# A helical minibinder against a CHAD domain-containing protein

A tyrosine, offering both an aromatic ring and a hydroxyl, projects from a helix of the target, a CHAD domain-containing protein from the FCB group. The site around it combines further tyrosines, aliphatic side chains and a few charges. A 63-residue minibinder meets this surface with its first two helices.

Target sequence: MALDATGTVPLDYSLKLEIKFPGGLPSRKATVAILRHLTSVMRANEEGIKADLDREFLHDFRVAVRKVRSALAQIKGVFPPEFTAQFRTDMASIGRSTNRLSDLDVYLLNREEYVELVPEHLRPGVDTLFSYLTSARKRKKGRVKRYLNNAAYRDTISHWE

Starting binder: SNMTKKELKENMAKMMIETAEELMAAGKATKEHLELWLVQINGGEPTERSEKVKAQIEKELAK

The two are predicted to dock like this:
Amino acid sequence: MALDATGTVPLDYSLKLEIKFPGGLPSRKATVAILRHLTSVMRANEEGIKADLDREFLHDFRVAVRKVRSALAQIKGVFPPEFTAQFRTDMASIGRSTNRLSDLDVYLLNREEYVELVPEHLRPGVDTLFSYLTSARKRKKGRVKRYLNNAAYRDTISHWE
Amino acid sequence: SNMTKKELKENMAKMMIETAEELMAAGKATKEHLELWLVQINGGEPTERSEKVKAQIEKELAK
């Protein structure tokens, strides 16, 4: 189902029926609204991440990042290619900068489930491993907090708001 | 947002490989770590990365 509701039809030597978007492809305005909403979700979770209030803040932040990246991969021709490419690059960078902390949250949250996968005689080694992961999370949380306060990140997120 | 059992096992395998590499490079892997990682690696599908880590674990255990 194709269409151009914006009226940007070039001269065309074949006559085509006007094709409507009955809930299909998003308009540029709808796309902007979706992307602004997702960016606002990222912003709304920043303080919770920095204060380490609940792991769901980082989770929700990263879900929004993934949804922006997915939307940008699917909306072809809505924006100039350079704009879309920069937006995708910036979101990928944000995703990479928070990946390790997200992984550590998942590992630590599921400790008891992981213990059940390990033979009983090896379980003392699991305690030592999770002590290491706890320390690694503490270090990474500090780096993510600094990242979210960094001018480069602040400029990036302000640009896409 | 709970992981399935399959996803949990995949994340555990990723966690173990990454941690094994880090701790062995730092000289901080204990015998308990090495035995745990070997069990996990042997229980999973071999990859080039996991086979390299397995070989290093076996070398460390032989000391």

All structures and outcomes here are computed by a prediction model, not measured, and real binding may differ. Each candidate is compared with the template, the best design up to that point. Mutations are always in the binder, and residues numbered 100 or above belong to the target.

## 1. S1->K/M15->L

S1, in the binder's opening loop, has no lasting target contact, while M15 in helix 1 rests against the target's Y107, Y114, F130 and L133. The double variant is predicted to bind less tightly than the template, which stays. No reliable pose emerges, so neither mutation can be singled out.

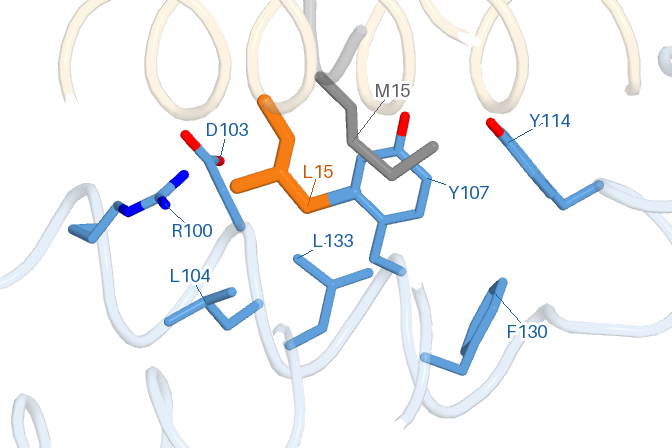
M15->L near target Y107, Y114, F130 and L133, with the old side chain gray, the new one orange and target residues blue. Throughout, dashed lines are the polar contacts of just the one model drawn; the discussion ignores those that don't recur across predictions.

## 2. M15->N

The same methionine, lying against that hydrophobic cluster, becomes a shorter, polar asparagine. Predicted affinity rises sharply, and this candidate becomes the template. N15 hydrogen-bonds to R100 and the backbone of D103, and leans on D103 and Y107. Binder M16 moves from L129 to Y107, while binder N11 reaches V106 and Y114. A compact side chain probably lets helix 1 settle more favorably.

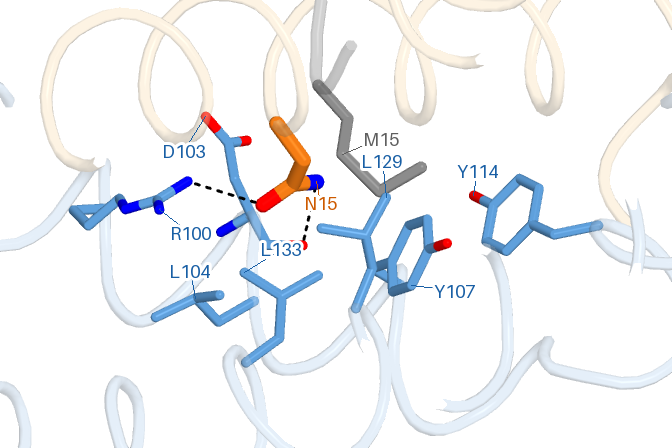
M15->N with target R100, D103 and Y107.

## 3. N11->S

N11 in helix 1 hydrogen-bonds to the D103 backbone and Y114, and touches V106. Relative to the template, serine makes the predicted interaction much weaker, and it is discarded. S11 only grazes V106, the pose shifts, and binder K5 and M12 leave L117. Serine seems too short to replace the amide's hydrogen bonds.

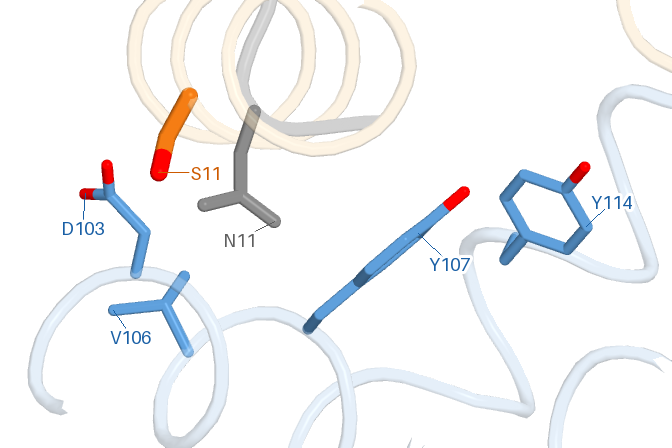
N11->S with target D103, V106, Y107 and Y114.

## 4. N15->A/E18->Q

N15 bonds to R100 and D103; E18, a turn further along, forms a salt bridge with R100 but sits near the like charge of D103. Grafting both mutations onto the template greatly loosens its modelled grip, and neither is kept. The pose is uncertain. Losing side-chain hydrogen bonds and a charge pair is a plausible cause, but their shares cannot be separated.

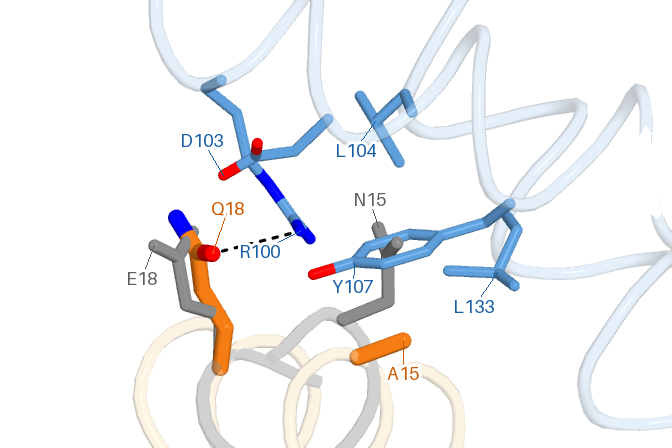
N15->A/E18->Q with target R100, D103 and Y107.

## 5. S1->M

The terminal serine, without a regular partner on the target, becomes hydrophobic methionine. The resulting complex is predicted to be much weaker, so the template stands. The model finds no dependable pose, a result the contacts do not explain.

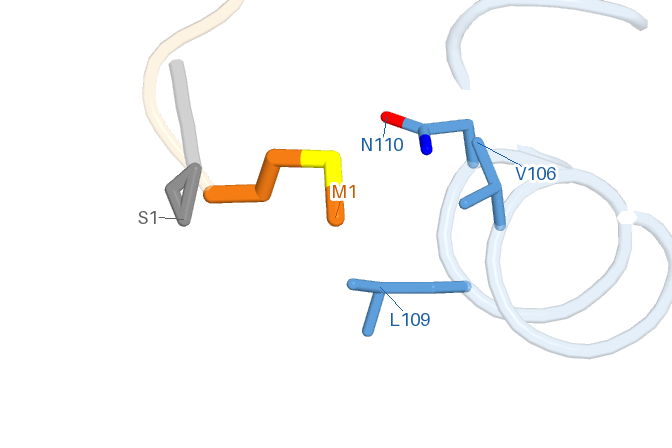
S1->M with target V106, L109 and N110.

## 6. S1->M/E58->R

Methionine at the terminus now accompanies a charge reversal in helix 3, and neither original residue holds onto the target. Computed affinity falls, and the pair is set aside. M1 and R58 also lack steady contacts, leaving no evident cause at the interface.

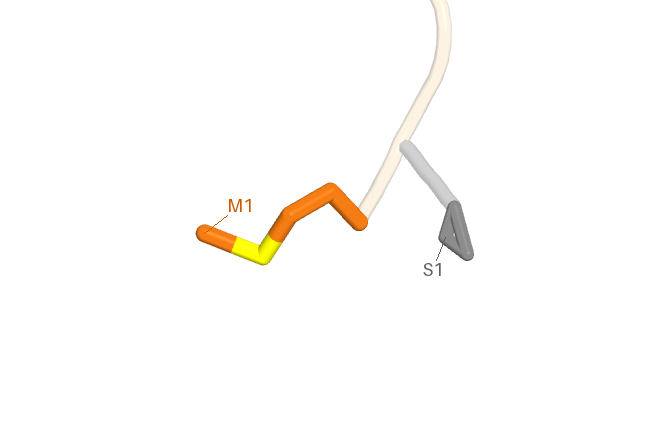
S1->M, with no target residue near enough to be drawn.

## 7. M12->I

M12 in helix 1 lies against Y107, Y114 and L117. Compared with the template, isoleucine gives a much weaker predicted interaction and is dropped. The binder cannot be placed with confidence. Branching next to the backbone may fit this spot poorly, even in a hydrophobic residue.

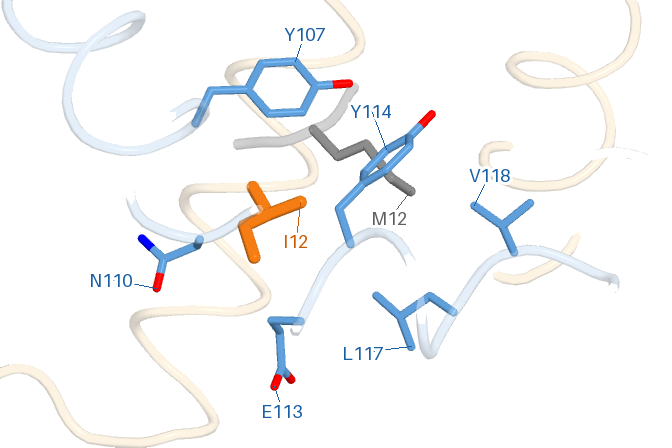
M12->I with target Y107, Y114 and L117.

## 8. N15->V/M16->G

N15 supplies hydrogen bonds to R100 and D103, and its neighbor M16 covers Y107 and L133. Together the mutations improve the modelled grip, and both enter the template. V15 nestles against D103, Y107 and L133, while G16 has no persistent contact. In helix 2, binder E35 gains L122 and V39 gains P119. Valine may take over packing that methionine vacates, though neither mutation earns the credit alone. The asparagine's hydrogen bonds appear dispensable in this combination.

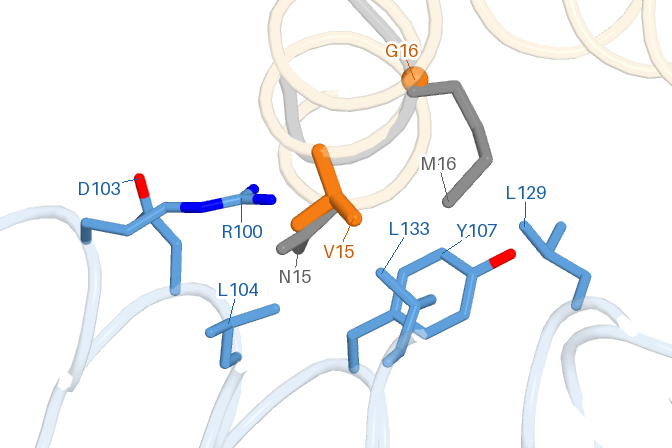
N15->V/M16->G with target R100, D103, Y107 and L133.

## 9. M3->H

M3, in the opening loop, touches V106. The histidine variant is predicted to bind about as tightly as the template, which is retained. H3 lets go of the target, while binder V39 picks up V118. The loop contact probably contributes little.

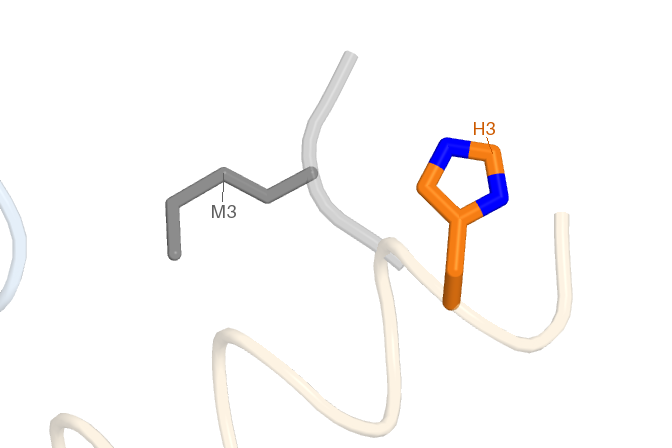
M3->H, with the old binder laid onto the new pose and no target residue near enough to be drawn.

## 10. H33->R

H33 in helix 2 hydrogen-bonds to T128 and the backbone of G125. With arginine, predicted affinity drops steeply, so histidine stays. R33 finds no stable partner, and binder T19 loses L133. A long, flexible side chain apparently cannot reproduce the compact ring's bonding geometry.

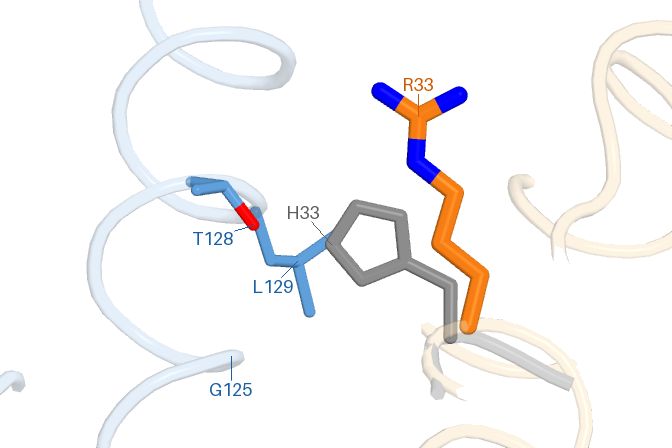
H33->R with target G125, T128 and L129.

## 11. V15->T

V15 sits against D103, Y107 and L133; threonine keeps its shape but trades a methyl for a hydroxyl. The modelled interaction is weaker than the template's, and valine remains. T15 keeps Y107 and L133 but loses D103. Unlike the earlier asparagine, it gains no hydrogen bond to the target, so its polarity probably goes uncompensated.

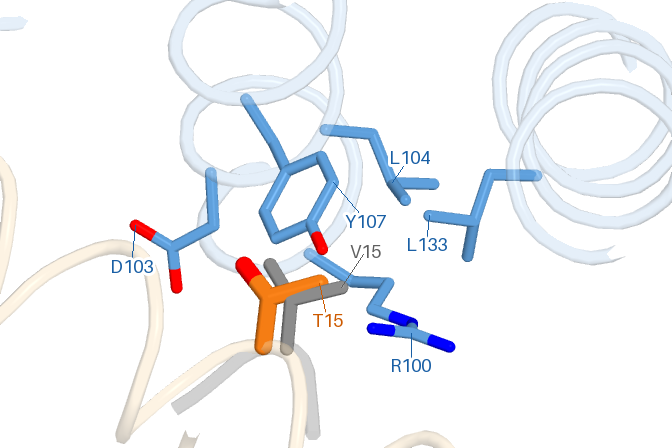
V15->T with target D103, Y107 and L133.

## 12. E32->D

E32 in helix 2 lies over G125 and hydrogen-bonds to its backbone. Shortening it to aspartate leaves the predicted grip essentially unchanged, and the template keeps glutamate. D32 merely brushes L122, suggesting that the G125 contact matters little.

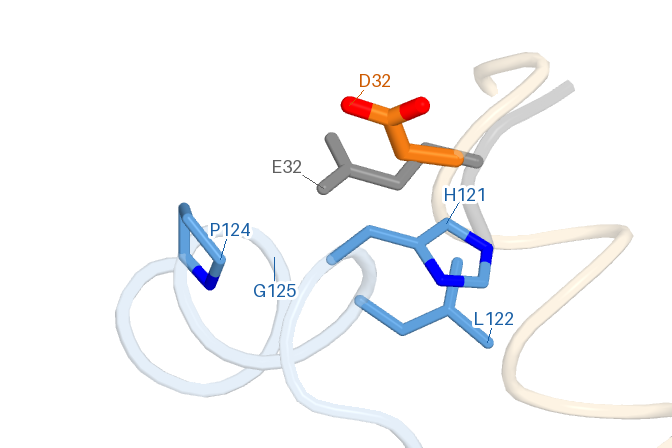
E32->D with target L122 and G125.

## 13. E35->L

E35 in helix 2 rests on the hydrophobic L122. The leucine variant is expected to bind less tightly than the template and is not adopted. L35 touches the same residue, so the contacts offer no explanation, and matching leucine to leucine brings no evident reward.

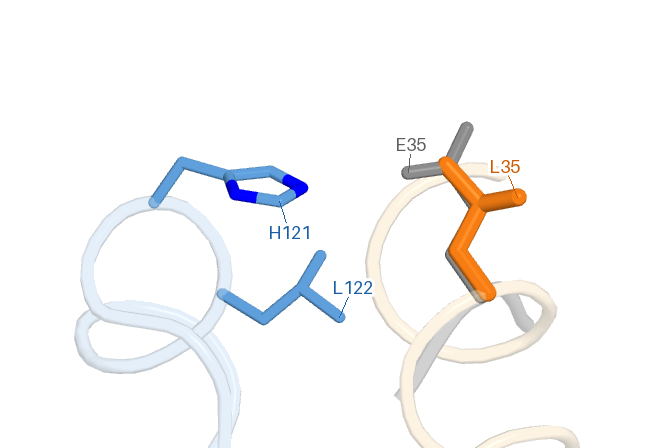
E35->L with target H121 and L122.

## 14. M12->F

The methionine against Y107, Y114 and L117 becomes an aromatic phenylalanine. Predicted affinity goes up, and this candidate becomes the template. F12 contacts Y107, N110, E113 and Y114, while binder H33 settles onto T128 and L129 and bonds to the L129 backbone. Binder L8 and N11 give up their links to Y114. A flat ring, branching further from the backbone than isoleucine does, probably suits these tyrosines.

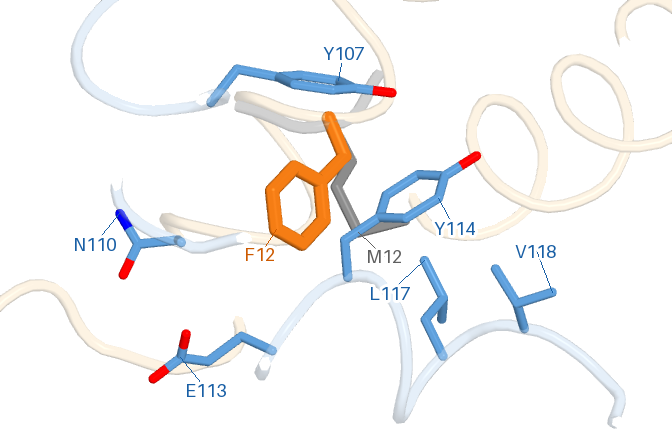
M12->F with target Y107, N110, E113 and Y114.

## 15. L23->F

L23 in helix 1 leans on Y132. Relative to the template, phenylalanine weakens the computed interaction, so leucine is kept. F23 still meets Y132, but binder H33 loses its packing against T128 and L129 and its bond to the L129 backbone. The larger ring may disturb the seating of helix 2.

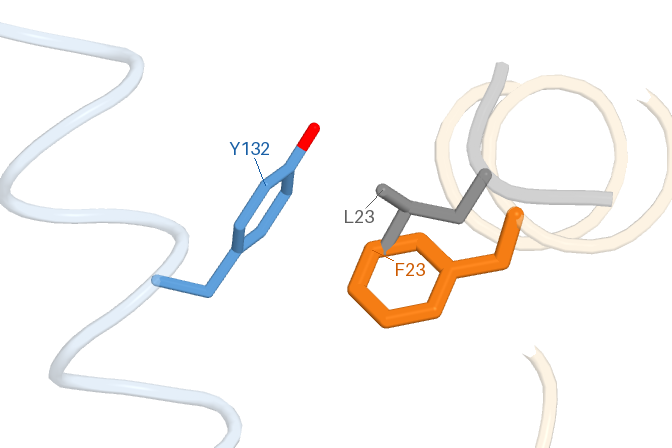
L23->F with target Y132.

## 16. N11->V/H33->S

N11 hydrogen-bonds to the backbones of D103 and Y107 and touches V106; H33 bonds to and lies against T128 and L129. Grafting this pair onto the template greatly loosens the predicted grip, and both are discarded. V11 touches D103 and V106 without hydrogen bonds, and S33 has no steady partner. Either loss could be responsible, as both positions also fare poorly when mutated singly.

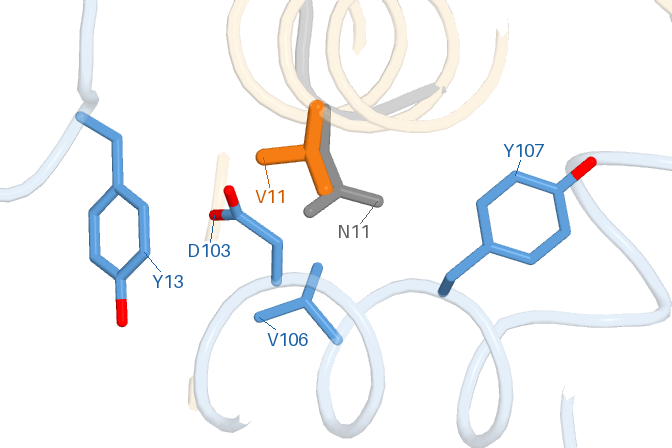
N11->V with target D103, V106 and Y107, the old binder laid onto the new pose.

## What the target wants

The best design is candidate 14, carrying M12->F/M15->V/M16->G. It is predicted to bind far more tightly than the starting binder, with a confidently modelled interface.

Final binder: SNMTKKELKENFAKVGIETAEELMAAGKATKEHLELWLVQINGGEPTERSEKVKAQIEKELAK

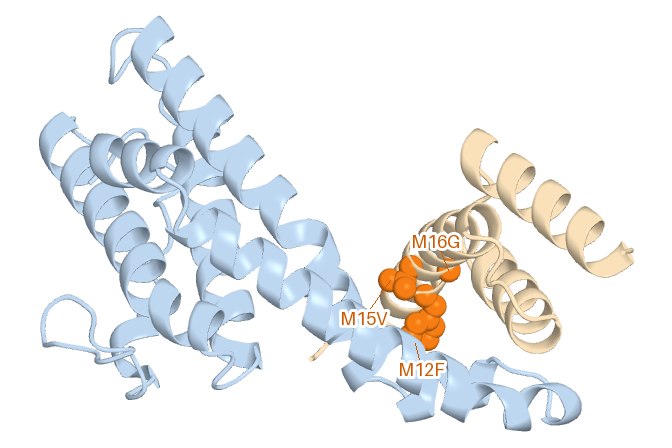
The whole final complex, with the target pale blue, the binder pale orange and side chains that differ from the start as orange spheres.

On binder helix 1, the predictions favor an aromatic ring at position 12 against Y107 and Y114, and a compact residue at 15, best as valine paired with glycine at 16. They also favor asparagine at 11 to bond with the target's backbone. On helix 2, they favor histidine at 33 against T128 and L129.

Other modelled contacts support these positions, though none is tested alone. Binder K14 pairs with D103, and binder E18 and E22 with R100. Binder L36 and V39 cover the hydrophobic stretch around P119 and L122, and Q40 bonds to Y107 and Y114.

Positions 3 and 32 tolerate the substitutions tried. The predictions argue against serine at 11, isoleucine at 12, threonine at 15, phenylalanine at 23, arginine at 33 and leucine at 35, and every candidate altering S1 fares worse. Overall, they favor close fit and well-placed hydrogen bonds over simply adding hydrophobic bulk.